# A minibinder against an Acetobacter LprI-like domain

The binder covered a helical face of the lysozyme inhibitor LprI-like N-terminal domain-containing protein from Acetobacter. On this surface, leucine, tyrosine and methionine side chains lay among polar and charged ones. The binder, 77 residues long, approached it mainly through its second and fourth helices. All structures and outcomes here came from prediction, and none was measured in a lab.

Target sequence: MDAAGGVDPAMIECGGQELERRNADLNRAYKALSTKVVRGEVLAHLRTSERSWMKFRDDECDLIGAAYGDGSLTKILFQQCLIDATKTRTKTLENYLQQPDFSQP

Starting binder: MTSEEEVKAAAAVILALYRESKNSSDFFDKLRNFYKETGLKKYYEEILKKHLKKLGASESEVAQIIYIGDILEDLDD

Structure prediction before any mutation:
Amino acid sequence: MDAAGGVDPAMIECGGQELERRNADLNRAYKALSTKVVRGEVLAHLRTSERSWMKFRDDECDLIGAAYGDGSLTKILFQQCLIDATKTRTKTLENYLQQPDFSQP
Amino acid sequence: MTSEEEVKAAAAVILALYRESKNSSDFFDKLRNFYKETGLKKYYEEILKKHLKKLGASESEVAQIIYIGDILEDLDD
């Protein structure tokens, strides 16, 4: 248990900066994958999958927000939830990039 | 209005929609409705990025707006 009185504002800013970096990684991975996929039906499934993942992430991280109530700690946990989910999705998309079947005509 | 002027005007509205949205899913729905209501069929990523930055959008805001717009392209039809 750190200090009584709550969370350091610098932790919230650091989490925001980390999320910015992870979002950039995700955007880059998605762009690379969607550009590599040449078949329209595969691309449509990719877009649908990403939409579904985005909805799932938002709902899951909202659960964290609801469970912990208001306050600075909740913001940090919410940010960490987004960071972790975004990192995991980026790895998944990067794995797809390594599979030659996604680039088949 | 598919020119740079059309994208410039759209950028201001899109940024406002992004900032008022609860989360990415909420923004997705608002952006989809915006394109349907205005008849804009396509946005030009690099021009949109330019005008979002001019309006003071952060790197994170720009990245998310572009990413969500990219997902939207197939799902409008």

Substitutions always refer to the binder, and each variant was made from the running best and compared with it.

## Helices 2 and 4 and the adjoining loop

The first variant was Ser25Phe/Tyr67Ile. Ser25, in helix 2, had hydrogen-bonded to target Asp58, while Tyr67, in helix 4, had lain against target Leu26, Asn27, Tyr30 and Glu50 and hydrogen-bonded to the last. When the pair was introduced, predicted binding declined sharply, and no reliable bound arrangement emerged. Each substitution removed a hydroxyl, a plausible cost, but their effects could not be separated.

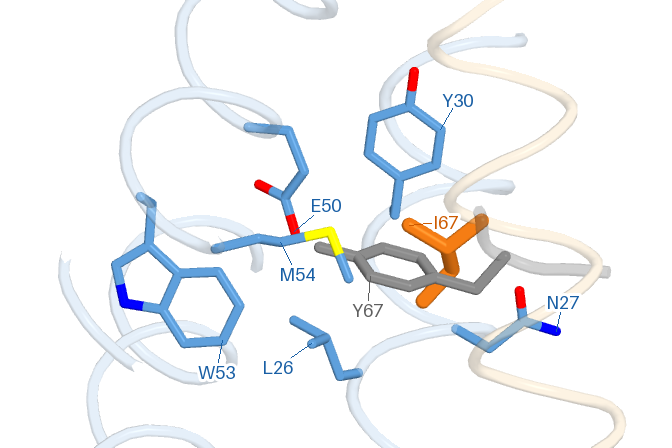
Tyr67Ile near target Leu26, Asn27, Tyr30 and Glu50, with the old side chain in gray, the new one in orange and target residues in blue. Each close-up shows one of several predicted models, with close polar atoms joined by dashes; the description keeps to bonds found in a majority of the models.

Ile71Leu altered a helix 4 residue that had rested on target Tyr30 and Glu50. In silico, affinity improved greatly, and this variant became the running best. Leucine kept those neighbors, reached target Arg51 and Met54, and made a backbone hydrogen bond with Arg51. It is the same size as isoleucine but branches farther from the backbone, which probably suited both the helix and the shape of this patch.

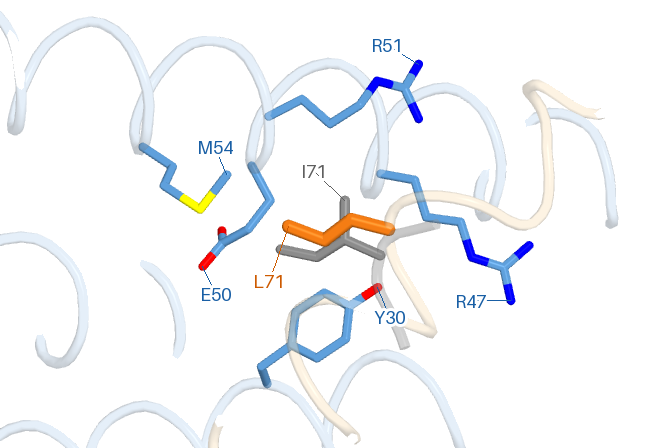
Ile71Leu with target Tyr30, Glu50, Arg51 and Met54.

Ser24Ile replaced a helix 2 serine that had touched target Met54 and hydrogen-bonded to target Arg57. The variant was predicted to bind much more loosely. The binder adopted a different pose, with isoleucine against target Met54 and Asp58 and no bond to Arg57. A small polar side chain apparently fitted here better than a bulkier hydrophobic one.

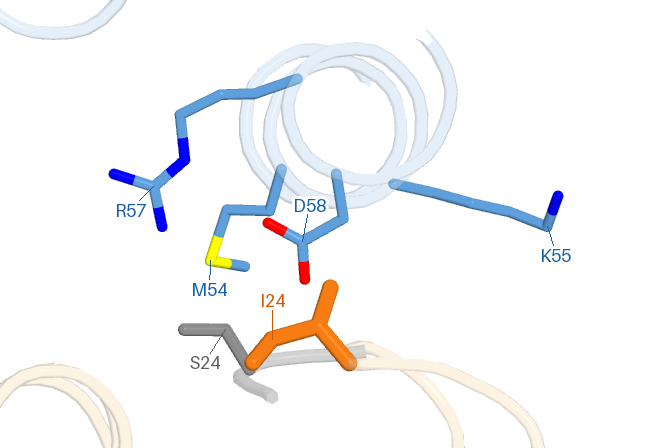
Ser24Ile with target Met54, Arg57 and Asp58.

Asn23Ala shortened the binder's loop residue just before helix 2, which had leaned on target Asp58. The result was a large loss of predicted affinity, with no dependable placement of the binder. That contact alone hardly explained so much. Asparagine often caps the start of a helix, so it may also have helped position the serines that followed.

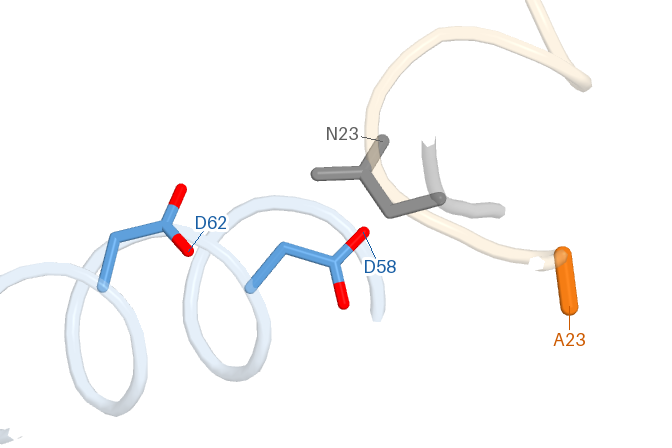
Asn23Ala with target Asp58 and Asp62.

In Phe28Ile/Gln64Ile, the helix 2 phenylalanine had covered target Arg51 and Met54, and the helix 4 glutamine had touched target Asn23 and hydrogen-bonded to target Asn27. With both substitutions, modelled binding fell steeply. Ile28 retained only Met54, Ile64 scarcely reached either asparagine, and Met54 traded contact with binder Leu71 for binder Tyr67. Lost reach at either position could have been responsible.

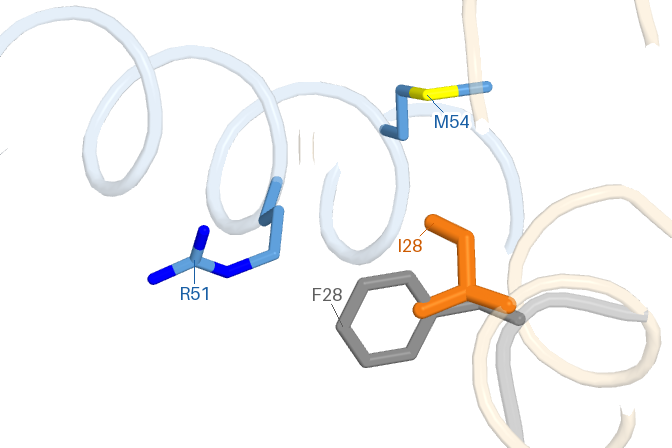
Phe28Ile with target Arg51 and Met54.

Leu71Phe enlarged the residue lying across target Tyr30, Glu50, Arg51 and Met54. Computed affinity dropped far below that of the running best. The ring touched the same residues, but the backbone bond to Arg51 disappeared and the binder shifted. Binder Ser25 lost its bonds to target Asp58, and new polar contacts, including a salt bridge from binder Asp29 to Arg51, did not compensate. The site seemed to select for leucine's shape over hydrophobic bulk.

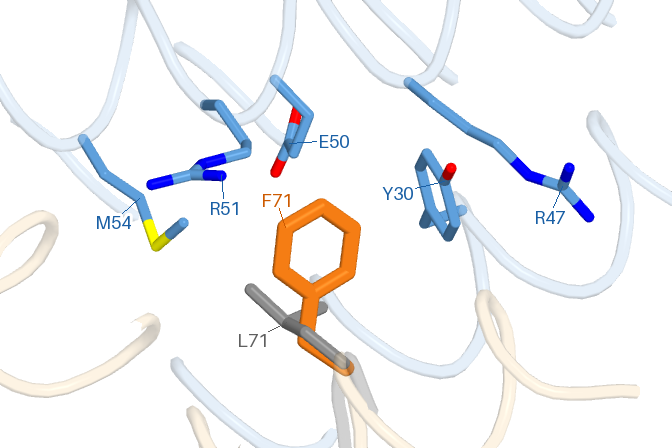
Leu71Phe in superposed binders, with target Tyr30, Glu50, Arg51 and Met54.

Ala63Arg put a long, charged side chain where helix 4 had only grazed target Asn27. This variant was expected to bind far more weakly. Arginine formed a salt bridge with target Glu20, but the binder moved, and its Ser24 lost hold of target Met54 and Arg57. Accommodating so large a residue probably disturbed more than the charge pair could repay.

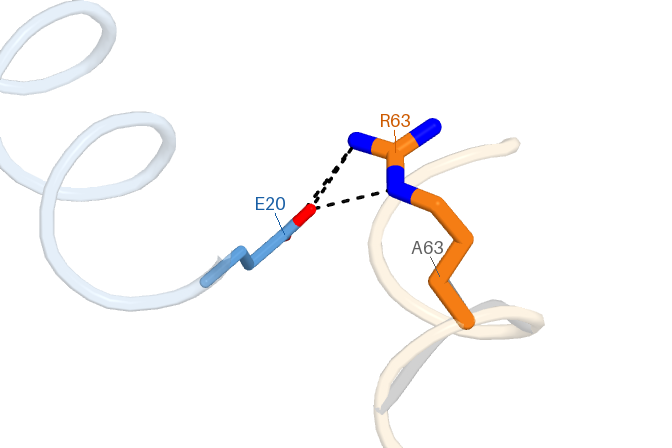
Ala63Arg in superposed binders, with target Glu20.

Ser25Thr/Ala63Gly changed both the serine bonded to target Asp58 and the alanine at the edge of target Asn27. The pair gave a gain in predicted affinity and was carried forward. Threonine preserved the serine's contacts, and Gly63 made a backbone hydrogen bond to Asn27. Removing the alanine methyl may have let helix 4 settle closer, although neither substitution was tested alone.

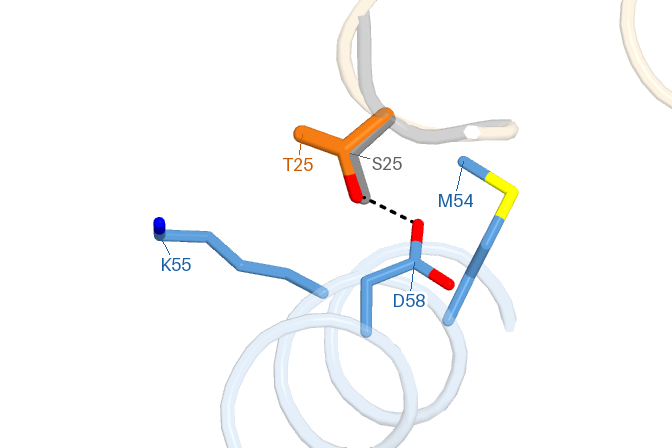
Ser25Thr with target Met54, Lys55 and Asp58.

## The tail and the rim of the interface

Leu75Asp placed an acid in the binder's C-terminal tail, where leucine had rested against target Arg51. When it was introduced, predicted binding held steady, and the running best kept leucine. Despite its complementary charge, aspartate only brushed the arginine, suggesting that this contact contributed little.

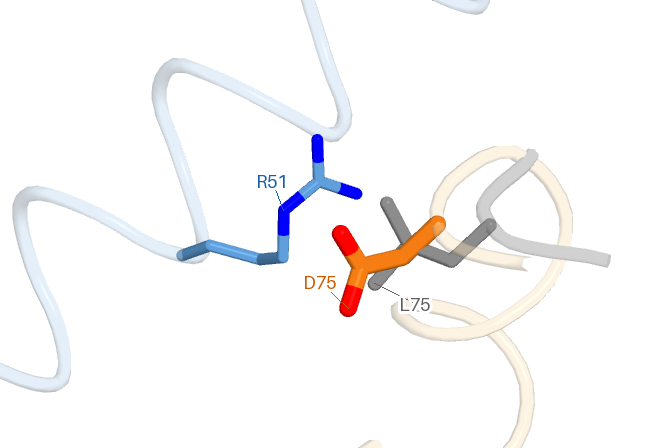
Leu75Asp with target Arg51.

Leu75Gly removed the same side chain from target Arg51 altogether. In silico, affinity was again on par with the running best, which stayed unchanged. Glycine hardly touched the arginine. With hydrophobic, acidic and absent side chains performing alike, the position appeared permissive.

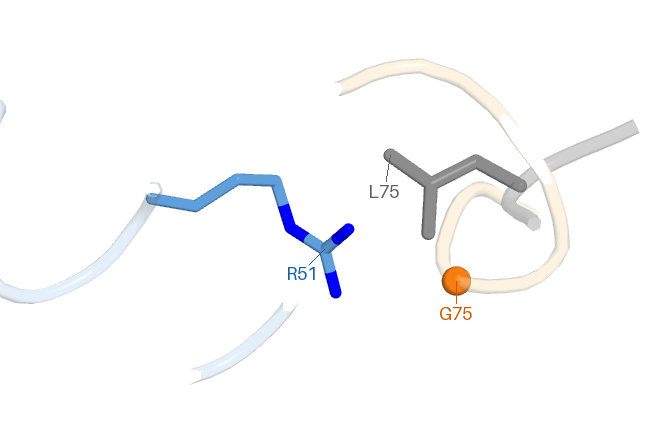
Leu75Gly with target Arg51.

Asp70Lys reversed a charge in helix 4. The aspartate had lain against target Tyr30 and hydrogen-bonded to it, and had held target Arg47 through a salt bridge and a backbone bond. The variant was predicted to bind far more loosely and could not be placed with confidence. Lysine could not replace the carboxylate's interactions and would probably have been repelled by target Arg47 and Lys31.

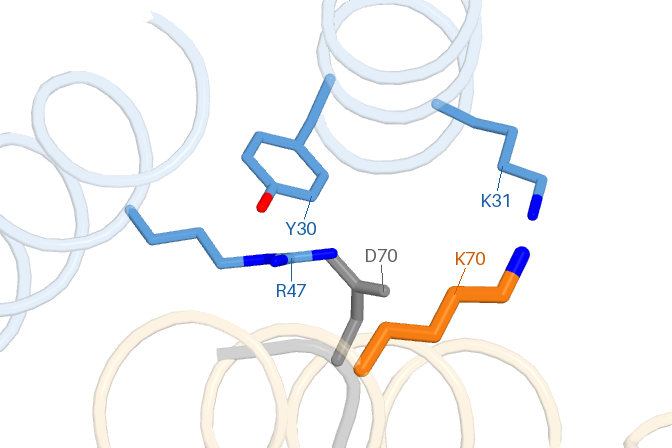
Asp70Lys overlaid on the earlier design's pose, with target Tyr30, Lys31 and Arg47.

Glu45Asp shortened an acid in helix 3. The glutamate had formed a salt bridge with target Lys31 in the starting design but only skimmed it in the running best. Predicted affinity was about equal, and the substitution was not kept. Aspartate made no persistent contact, so this outlying charge pair was probably dispensable.

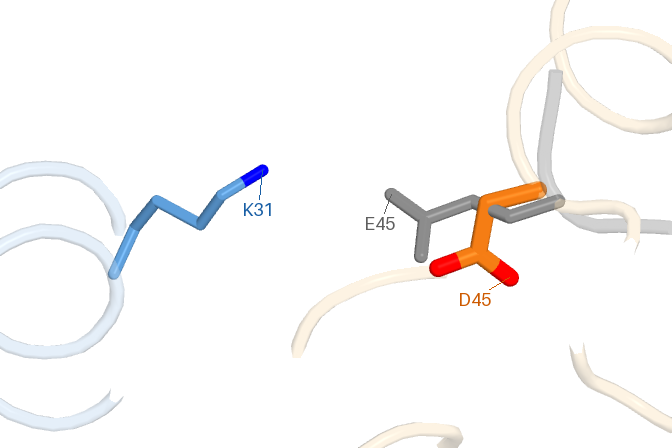
Glu45Asp with target Lys31.

Ser60Glu/Asp74Glu altered both ends of helix 4, where Ser60 had touched target Glu20 and Asp74, just past the helix, had touched target Arg47. With the pair in place, modelled binding declined. Glu60 still met Glu20, now with like charges close together, while Glu74 had no lasting partner. Binder Thr25 also packed less against target Asp58, and binder Leu71 left target Met54. This variant alone could not show which substitution mattered.

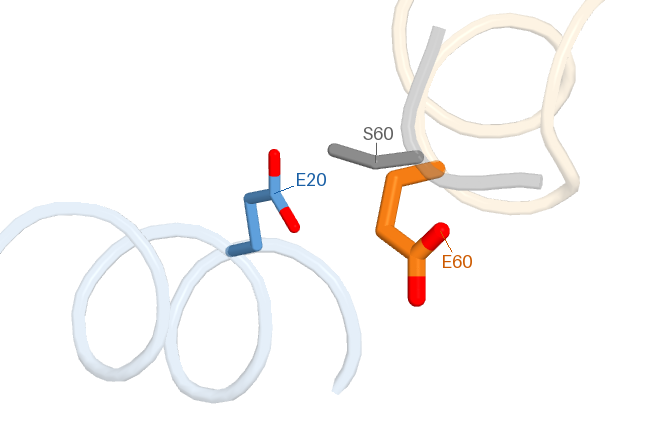
Ser60Glu with target Glu20.

Glu73Val removed a charge at the end of helix 4. The glutamate had rested on target Arg47, without the salt bridge seen in the starting design. Computed affinity improved, making this the running best. Valine stayed against Arg47, and binder Thr25 gained contact with target Lys55. A compact nonpolar group may have suited the hydrocarbon stretch of the arginine, whose charge already had a partner in binder Asp70.

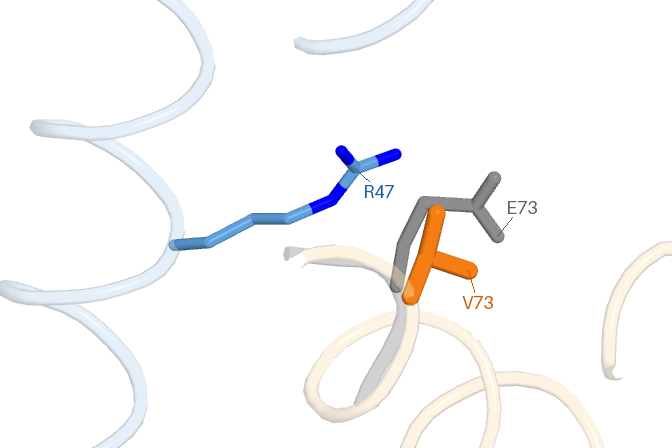
Glu73Val with target Arg47.

## The aromatic contacts and the start of helix 4

Tyr67Arg replaced the ring that had spanned target Leu26, Asn27, Tyr30 and Glu50 and hydrogen-bonded to Glu50. The variant was predicted to bind much less tightly. Arginine still touched Leu26 and Tyr30, bonded to Asn27 and formed a salt bridge with Glu50. Elsewhere, however, binder Thr25, Gly63 and Ile68 lost contacts with target Lys55, Asn27 and Met54, respectively. The broad, rigid ring probably seated the helix in a way that a flexible chain could not.

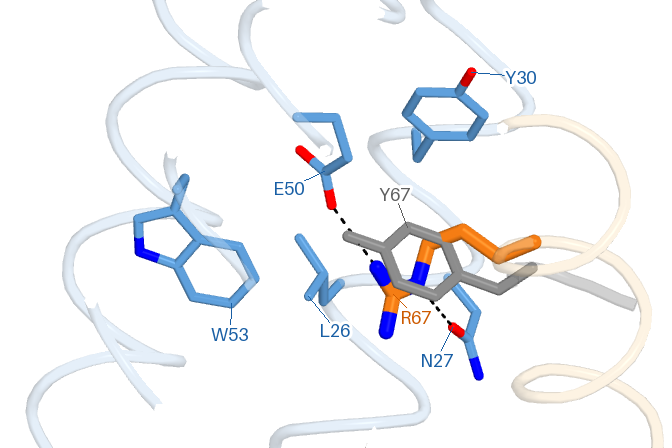
Tyr67Arg with target Leu26, Asn27, Tyr30 and Glu50.

Phe28Tyr added a hydroxyl to the helix 2 ring that covered target Arg51 and Met54. It brought a loss of predicted affinity. Tyrosine touched the same residues, so the contacts did not explain the decline. The hydroxyl may have been partly shielded from water without gaining a partner.

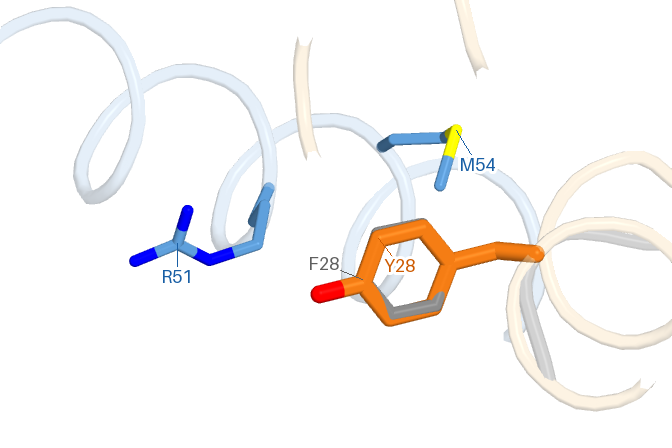
Phe28Tyr with target Arg51 and Met54.

Ser60Arg offered an opposite charge to target Glu20, which the serine had simply touched. When it was introduced, predicted binding weakened. Arginine kept the contact and added a salt bridge, leaving no obvious cause for the loss. Exposed salt bridges often yield little, because both partners give up water and freedom of movement.

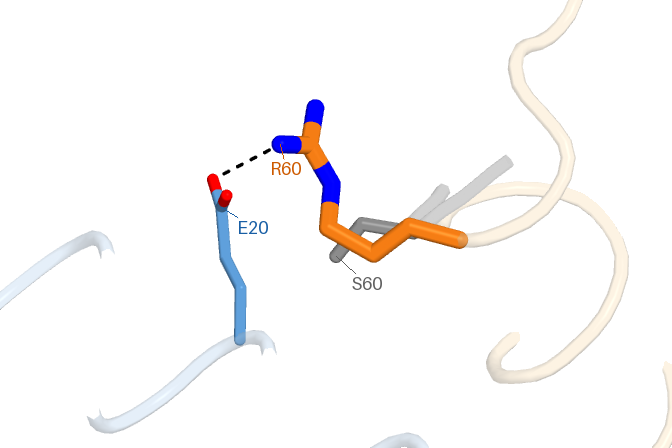
Ser60Arg with target Glu20.

Ser60Glu, this time alone, changed the same serine beside target Glu20. In silico, affinity roughly matched the running best, which was retained. Glutamate touched Glu20 and hydrogen-bonded to target Asn23, while binder Thr25 lost contact with target Lys55. This suggested that the earlier decline with Ser60Glu/Asp74Glu came from Asp74Glu or the combination, though that binder had also lacked Val73.

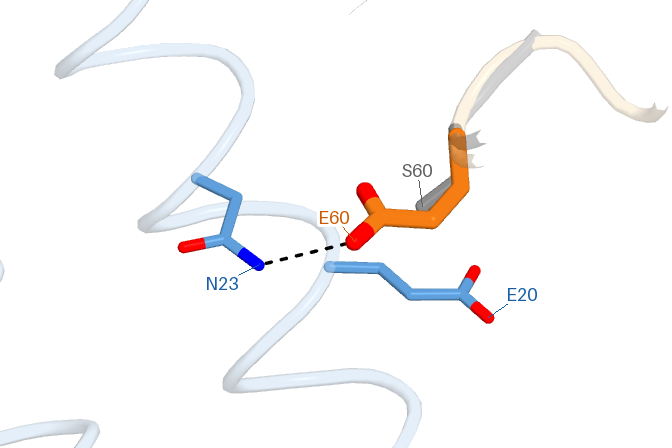
Ser60Glu with target Glu20 and Asn23.

## The resulting design and the target's preferences

The best design overall carried Ser25Thr/Ala63Gly/Ile71Leu/Glu73Val. It was predicted to bind far better than the starting design, and its interface was modelled with confidence.

Final binder: MTSEEEVKAAAAVILALYRESKNSTDFFDKLRNFYKETGLKKYYEEILKKHLKKLGASESEVGQIIYIGDLLVDLDD

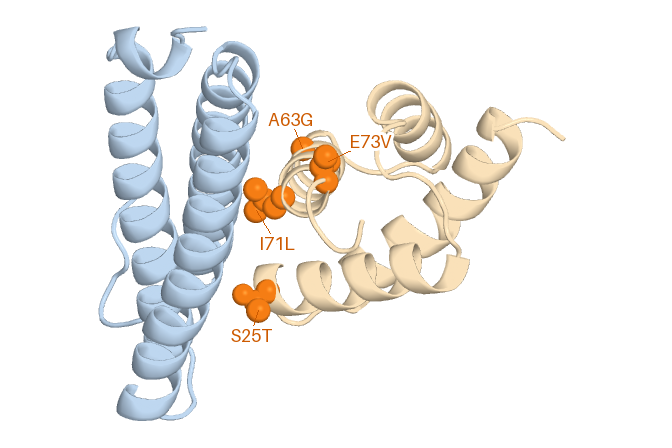
The whole final complex, with the target in pale blue, the binder in pale orange and the side chains that differ from the start as orange spheres.

The predictions favored a closely fitted core over target Tyr30, Glu50, Arg51 and Met54. On the binder, that meant leucine at 71 rather than isoleucine or phenylalanine, tyrosine at 67, and phenylalanine rather than tyrosine at 28. Beside this core, they favored an acid at 70 for target Tyr30 and Arg47, and a compact nonpolar residue at 73.

Around target Arg57 and Asp58, the preference was for small polar side chains: binder Asn23, Ser24 and a hydroxyl-bearing residue at 25. Near target Asn27, binder position 63 did best when tiny. The evidence for Thr25, Gly63, Gln64 and Asp74 was less direct, since each was tested only through paired substitutions. Binder positions 45 and 75 tolerated the changes tried, and 60 accepted serine or glutamate.

The predictions argued against added bulk at binder positions 24, 63 and 71, a positive charge at 70, and arginine as a route to extra salt bridges. At binder positions 60, 63 and 67, arginine found an acidic partner on the target, yet predicted binding fell each time.